The target is a PIN domain-containing protein, a member of a family best known as ribonucleases. The site considered here is a mostly helical surface, with adjoining loops, that mixes hydrophobic and polar side chains.

Target sequence: MIRIDTNTLIRYLIGDDKVQNIKAIELIARYCGQENSIFINNIVICELVWVLEKGYKYSKGQIISVLKAIFSTVEFCFENQQVLWLSVLEYENYKTDFSDILIGKLNIFKDCNYIVTFDKAVSELTMLRLVSTICS

The binder is a nanobody, which starts as: QLQLVESGGGLVQAGGSLRLSCTASGSPFRMGWFRQGPGKEREFVASINWISGGTYYADSVKGRFTISRDNAKNTLYLQMNSLKSEDTAVYYCAASNRVISSESDLHWGKGTRVTVSS

A model of the two together, with the target as the first chain:
Amino acid sequence: MIRIDTNTLIRYLIGDDKVQNIKAIELIARYCGQENSIFINNIVICELVWVLEKGYKYSKGQIISVLKAIFSTVEFCFENQQVLWLSVLEYENYKTDFSDILIGKLNIFKDCNYIVTFDKAVSELTMLRLVSTICS
Amino acid sequence: QLQLVESGGGLVQAGGSLRLSCTASGSPFRMGWFRQGPGKEREFVASINWISGGTYYADSVKGRFTISRDNAKNTLYLQMNSLKSEDTAVYYCAASNRVISSESDLHWGKGTRVTVSS
């Protein structure tokens, strides 16, 4: 099992640097068909979203499509795949940044009842979701 | 479930042109065309990354075929020009919801037949 960073993932997905794109393809091709062989941590996922939005000016719909494709890829192994899926589905329906949604859901799964934040949009979403999730 | 509906196949004379279409249900990440000629294995023709728009072609079709998309209609096109008899095949639309996929992971259309007569 290997770990990939945000830069490798970007070079594979976008391909704007031909040399690095070829290297990323060759690396990833070694693991094709091997379930859970490529680890992607939560920080890499959050960085990817930021780079796609701010660096490549992708729309929210495009970012959601990329995330769903990543989370559906059997070669990828994640810290909390269920939480990532719940986060992208919520991201689809709310204005809150993806990373803030993910932080809120990770805190719920760590037995936290409440997230303290100064971001008004995150506070509204987190309060509503924390209450409903804790009951299970 | 991702569904693919192909159209545009038919009989055409060598040197002629034909345009294939494939309409997808859902939101594929990558789409492309494969073909299977008589007595041959299925082979890659062309693909497009649905997000970045990057295109890729098999060497045998470069300069003659053009892959394109219409995001509003969720439709993939293959414009085939300067057709040769060796282009005779069943053409399959294929799609993936994944960023890494093998042929076994692809969703396939039923295929559309292209026959190039001399």

Nothing here is measured: all structures and outcomes are computed predictions. Residues are numbered sequentially along each chain, without an antibody numbering scheme. Every mutation is made in the binder, on the running best, and is carried forward only if the design improves.

## Trial 1: p.Val99Gln

Binder Val99 sits among target Tyr12, Leu13, Ala69, Ile70, Thr73 and Phe76, with backbone hydrogen bonds to Tyr12 and Thr73. Note that p.Val99Gln is expected to weaken the complex greatly. The variant cannot be placed reliably on the target, probably because a longer side chain ending in a polar amide suits this hydrophobic pocket poorly.

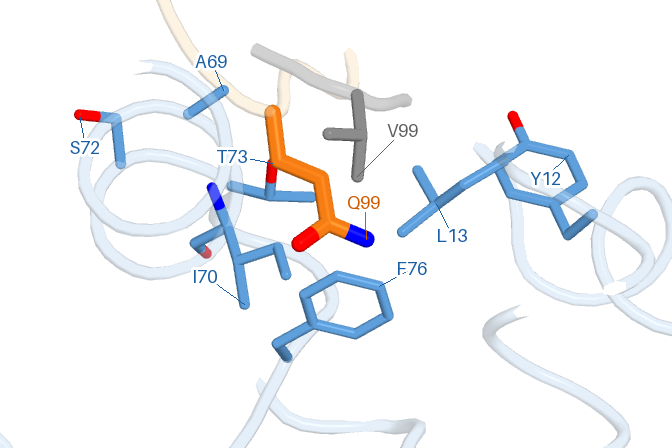
p.Val99Gln laid onto the earlier pose, with the old side chain gray, the new one orange, and target residues, including Tyr12, Leu13 and Thr73, blue. The close-ups each come from a single predicted structure, whose polar contacts are dashed; the text follows the consensus of the predictions, so the two can differ.

## Trial 2: p.Ser52Thr/p.Ser101Ala

Binder Ser52 grazes target Tyr58, and binder Ser101 grazes target Cys32. Relative to the running best, p.Ser52Thr/p.Ser101Ala gives a roughly equivalent predicted binder, and is not kept. Thr52 brushes target Leu13, Ile14 and Tyr58, Ala101 has no lasting partner, and binder Ile51 gains target Ser65. These changes seem too marginal to matter.

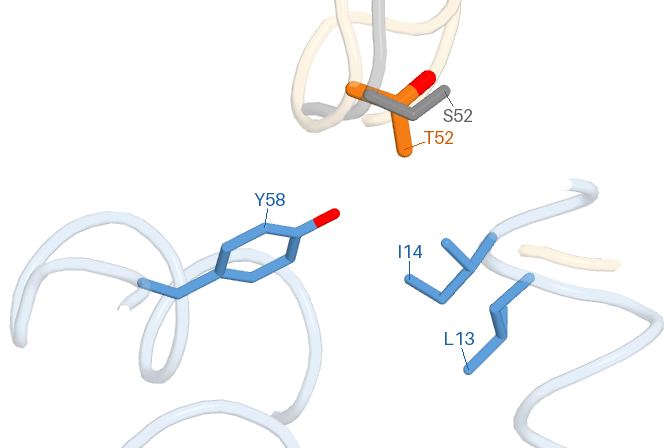
p.Ser52Thr beside target Leu13, Ile14 and Tyr58.

## Trial 3: p.Arg98Gly

Binder Arg98 lies against target Ser72 and Thr73. The prediction marks p.Arg98Gly as a much worse binder. No dependable arrangement of the complex emerges. Glycine removes the side chain and frees the backbone, either of which could unsettle this binding loop.

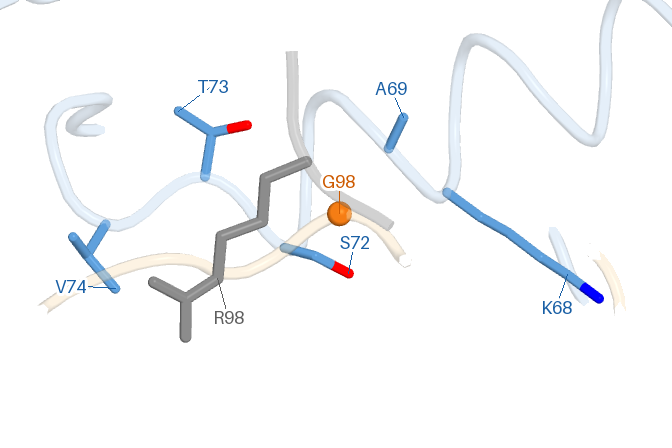
p.Arg98Gly laid onto the earlier pose, near target Ser72 and Thr73.

## Trial 4: p.Ile51Tyr

Binder Ile51 rests on target Tyr58 and Val66. The sequence containing p.Ile51Tyr is predicted to bind more loosely. Its position on the target is uncertain, perhaps because the aromatic ring needs more room than isoleucine does.

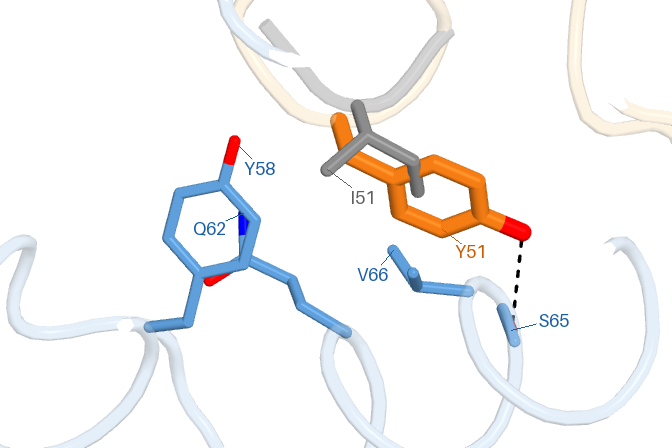
p.Ile51Tyr with target Tyr58, Gln62, Ser65 and Val66.

## Trial 5: p.Asn49Trp/p.Ser101Leu

Binder Asn49 and Ser101 only skim target Leu13 and Cys32, respectively. Together, p.Asn49Trp/p.Ser101Leu is expected to weaken the complex severely. No trustworthy binding geometry results. Added bulk may crowd the interface, but neither mutation can be blamed individually.

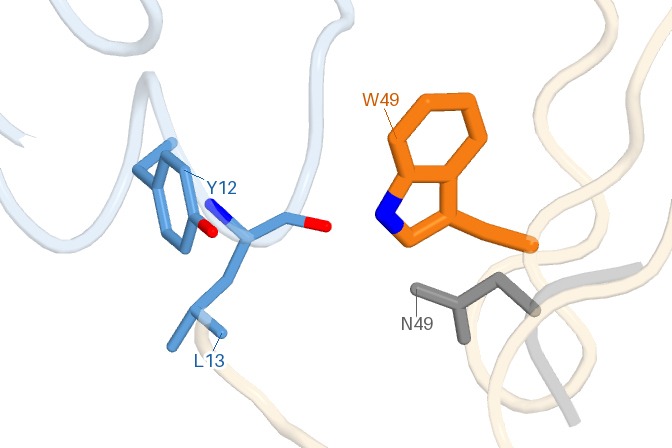
p.Asn49Trp near target Tyr12 and Leu13.

## Trial 6: p.Phe29Val

Binder Phe29 covers Val66 and Ala69 on a target helix. Relative to the running best, p.Phe29Val makes a far poorer predicted binder. The nanobody no longer settles convincingly; valine is plausibly too short to reach the surface that the ring covers.

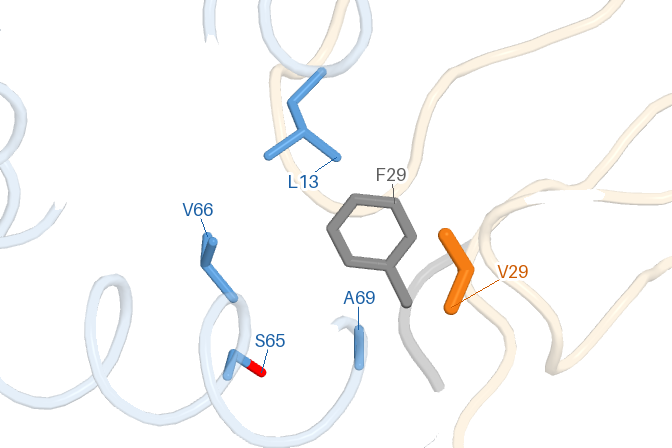
p.Phe29Val with target Leu13, Ser65, Val66 and Ala69.

## Trial 7: p.Ile100Ser

Binder Ile100 nestles against target Tyr12, Ile28, Cys32, Thr73, Glu75 and Phe76. The computed verdict on p.Ile100Ser is a much worse binder. There is no reliable structure to inspect, but small, polar serine would presumably leave this largely hydrophobic patch unfilled.

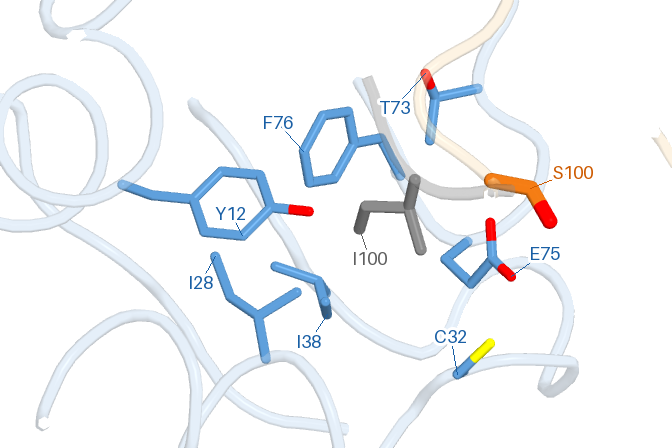
p.Ile100Ser laid onto the earlier pose, near target Tyr12, Ile28, Cys32 and Phe76.

## Trial 8: p.Val99Tyr

Binder Val99 occupies the pocket that includes target Leu13, Ala69 and Ile70. The sequence containing p.Val99Tyr is predicted to bind far more loosely. As with glutamine, the binder finds no convincing placement, suggesting that the pocket has little room beyond a valine.

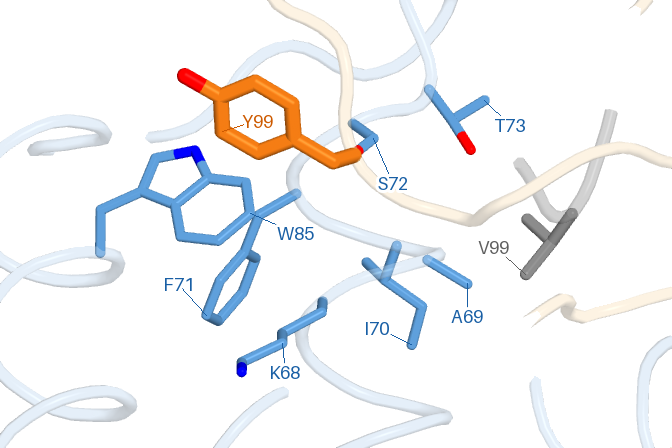
p.Val99Tyr laid onto the earlier pose, near target Ala69, Ile70 and Thr73.

## Trial 9: p.Ser52Leu

Binder Ser52 makes only glancing contact with target Tyr58. Note that p.Ser52Leu is expected to strengthen the complex, and this design becomes the running best.

Leu52 presses against target Leu13, Ile14, Tyr58 and Val66, with a backbone hydrogen bond to Tyr58. The binder also shifts: its Ile51 trades target Tyr58 for Gln62 and Ser65, and its Arg98 leaves target Ser72 and Thr73 for a salt bridge with Glu75. The likely benefit is that leucine buries hydrophobic surface beyond serine's reach.

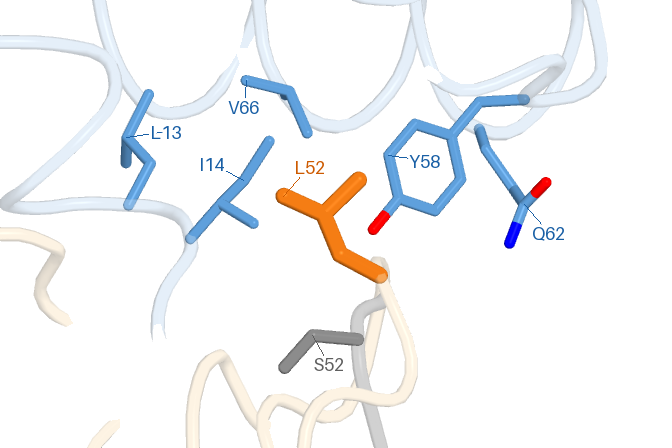
p.Ser52Leu among target Leu13, Ile14, Tyr58 and Val66.

## Trial 10: p.Gly54Asn

Binder Gly54 has no persistent contact with the target. Relative to the running best, p.Gly54Asn makes a better predicted binder, and is carried forward with Leu52. Asn54 hydrogen-bonds to the backbone of target Leu13 and leans on target Ile14. This new attachment may outweigh the loss of binder Leu52's backbone bond to target Tyr58.

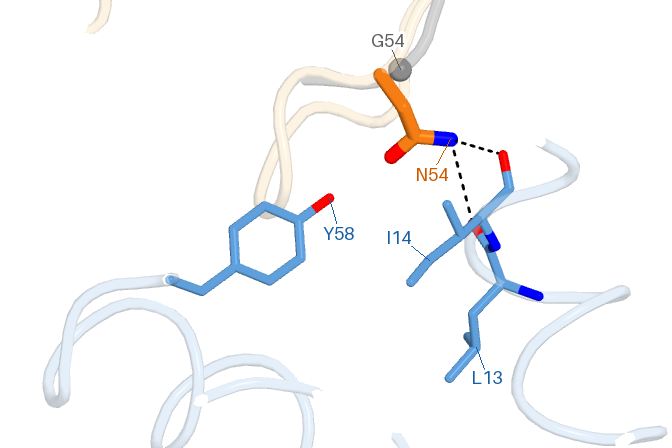
p.Gly54Asn beside target Leu13, Ile14 and Tyr58.

## Trial 11: p.Leu52Gly

Binder Leu52 now rests on target Tyr58 and Val66. The prediction marks p.Leu52Gly as a worse binder. Gly52 makes only a backbone hydrogen bond to target Tyr58. The binder moves, bringing its Trp50 against target Gln62 and Ser65, while its Ile51 loses a backbone bond to Gln62. The new contacts apparently cannot replace leucine's packing.

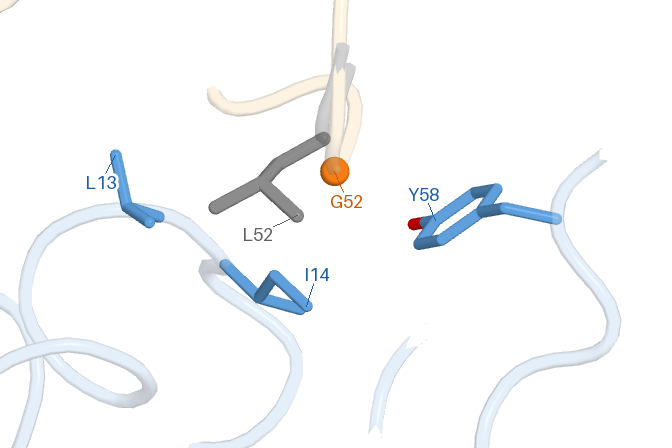
p.Leu52Gly near target Leu13, Ile14 and Tyr58, with the old binder laid onto the new pose.

## Trial 12: p.Leu52Ser/p.Asp105Glu

Binder Leu52 contacts target Tyr58 and Val66, whereas binder Asp105 scarcely reaches target Cys32. The sequence containing p.Leu52Ser/p.Asp105Glu is predicted to bind much more loosely.

Ser52 merely brushes the target, and Glu105 has no stable partner. Hydrogen bonds appear elsewhere, but binder Arg98's salt bridge and binder Ile51's backbone bond disappear. Losing leucine probably contributes, although the effect of Glu105 cannot be separated out.

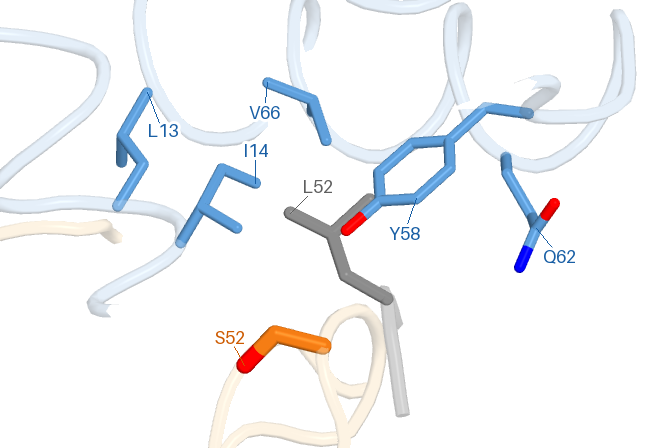
p.Leu52Ser with target Leu13, Ile14, Tyr58 and Val66.

## Trial 13: p.Ile100Phe

Binder Ile100 still meets target Tyr12, Ile28, Cys32, Thr73, Glu75 and Phe76. Here p.Ile100Phe is expected to weaken the complex greatly. The ring reaches target Ile38 but gives up Thr73 and Phe76. Hydrophobicity alone thus seems insufficient: a large, flat side chain may be a poor match for this patch.

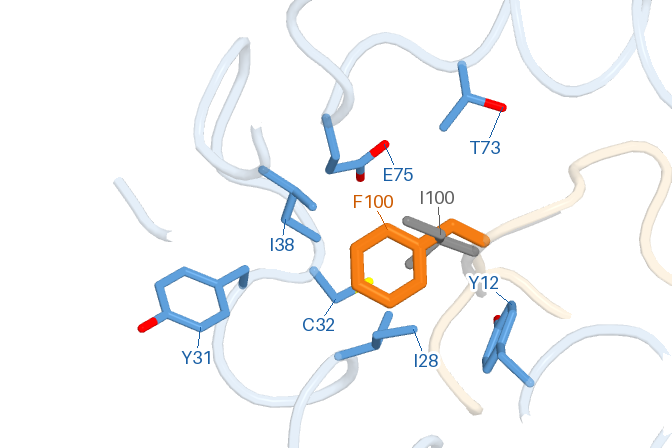
p.Ile100Phe among target Tyr12, Ile28, Cys32, Ile38 and Glu75.

## Trial 14: p.Leu52Thr

Binder Leu52 lies against target Tyr58 and Val66. Relative to the running best, p.Leu52Thr makes a poorer predicted binder. Thr52 packs only against target Ile14, and the binder loses its bonds from Ile51 to target Gln62 and from Arg98 to target Glu75. Like glycine and serine, threonine probably lacks the hydrophobic reach needed here.

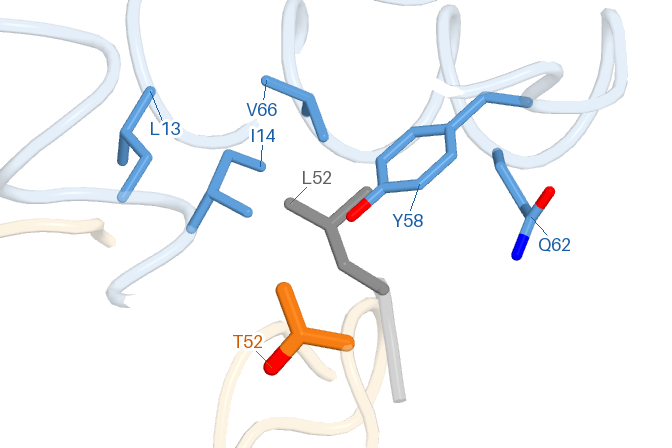
p.Leu52Thr with target Ile14, Tyr58 and Val66.

## Trial 15: p.Ile51Val/p.Ile100Leu

Binder Ile51 touches target Gln62, Ser65 and Val66, with a backbone bond to Gln62; binder Ile100 fills the patch around target Ile28. The computed verdict on p.Ile51Val/p.Ile100Leu is a better binder, and both mutations join the running best.

Val51 loses only target Val66, while Leu100 retains just target Ile28, Cys32 and Glu75. Binder Phe29 gains target Ser65 and Val66, and binder Leu52 gains target Leu13, although binder Arg98 loses its salt bridge. Neighbouring side chains may seat better, but the contacts do not clearly explain the gain, and neither mutation can take sole credit.

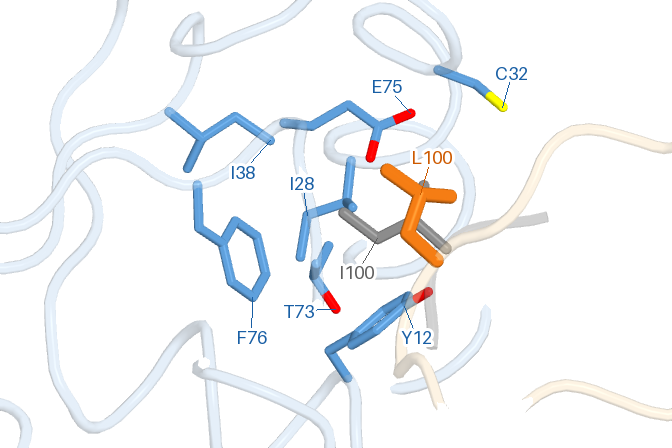
p.Ile100Leu with target Tyr12, Ile28, Cys32 and Glu75.

## Trial 16: p.Phe29Tyr

Binder Phe29 now spans target Ser65, Val66 and Ala69. The sequence containing p.Phe29Tyr is predicted to bind about as tightly, so phenylalanine stays. Tyr29 touches the same residues, suggesting that the ring does the work and the hydroxyl adds little.

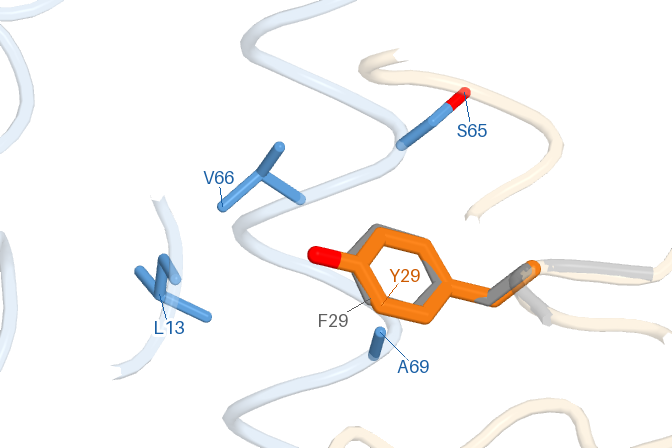
p.Phe29Tyr beside target Ser65, Val66 and Ala69.

## Trial 17: p.Arg98Gly/p.Val99Ile

Binder Arg98 lies on target Ser72 and Thr73, hydrogen-bonding to Ser72's backbone, while binder Val99 fills its pocket with backbone bonds to target Tyr12 and Thr73. Note that p.Arg98Gly/p.Val99Ile is expected to weaken the complex severely.

Gly98 holds no lasting contact, and Ile99 loses target Phe76 and Thr73, including the hydrogen bond to the latter. Glycine alone is very damaging in the starting design and could account for this result, so isoleucine's own effect remains unknown.

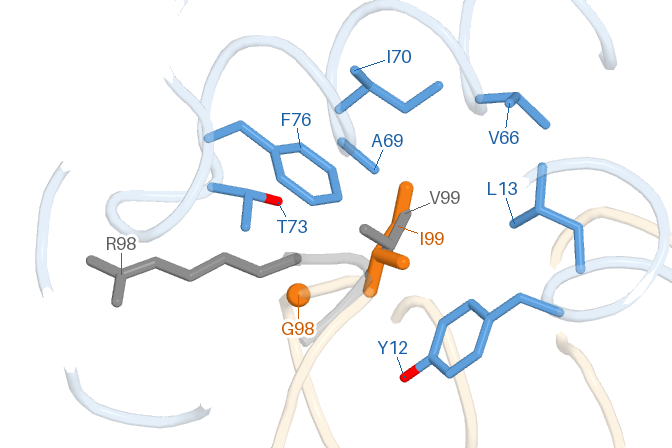
p.Arg98Gly/p.Val99Ile near target Tyr12, Leu13, Ala69, Thr73 and Phe76.

## The overall best design

The best design comes from trial 15 and carries p.Ile51Val/p.Ser52Leu/p.Gly54Asn/p.Ile100Leu. It is predicted to be a far better binder than the start, with a confidently modelled interface.

Final sequence: QLQLVESGGGLVQAGGSLRLSCTASGSPFRMGWFRQGPGKEREFVASINWVLGNTYYADSVKGRFTISRDNAKNTLYLQMNSLKSEDTAVYYCAASNRVLSSESDLHWGKGTRVTVSS

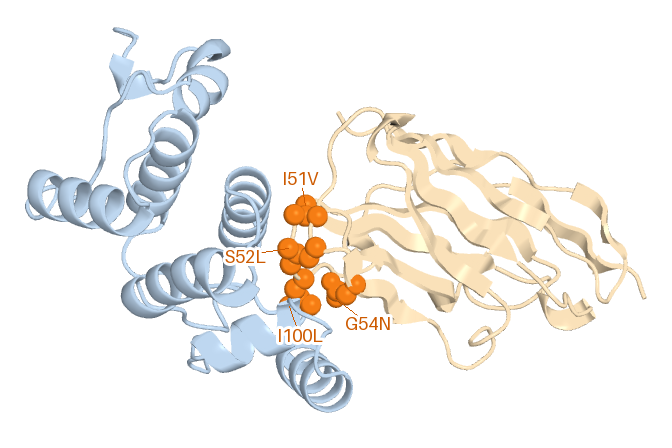
The whole final complex, with the target pale blue, the binder pale orange, and side chains that differ from the start as orange spheres.

## What this target wants

The predictions favor closely fitted hydrophobic side chains supported by backbone hydrogen bonds. In one binder loop, they favor valine at 99 for the pocket around target Tyr12 and Thr73, flanked by arginine at 98 and leucine or isoleucine at 100. In another, they favor valine or isoleucine at 51 and leucine at 52, which reaches target Leu13, Tyr58 and Val66. Asparagine at binder position 54 helps when introduced, although it is not among the main final contacts. An aromatic ring at binder position 29 covers the target helix, and binder Tyr56, never mutated, meets target Asn21 and Ile25.

The predictions disfavor glutamine or tyrosine at binder position 99, glycine at 98, serine or phenylalanine at 100, tyrosine at 51, and short side chains at 29 or 52. Size and shape appear to matter as much as hydrophobicity.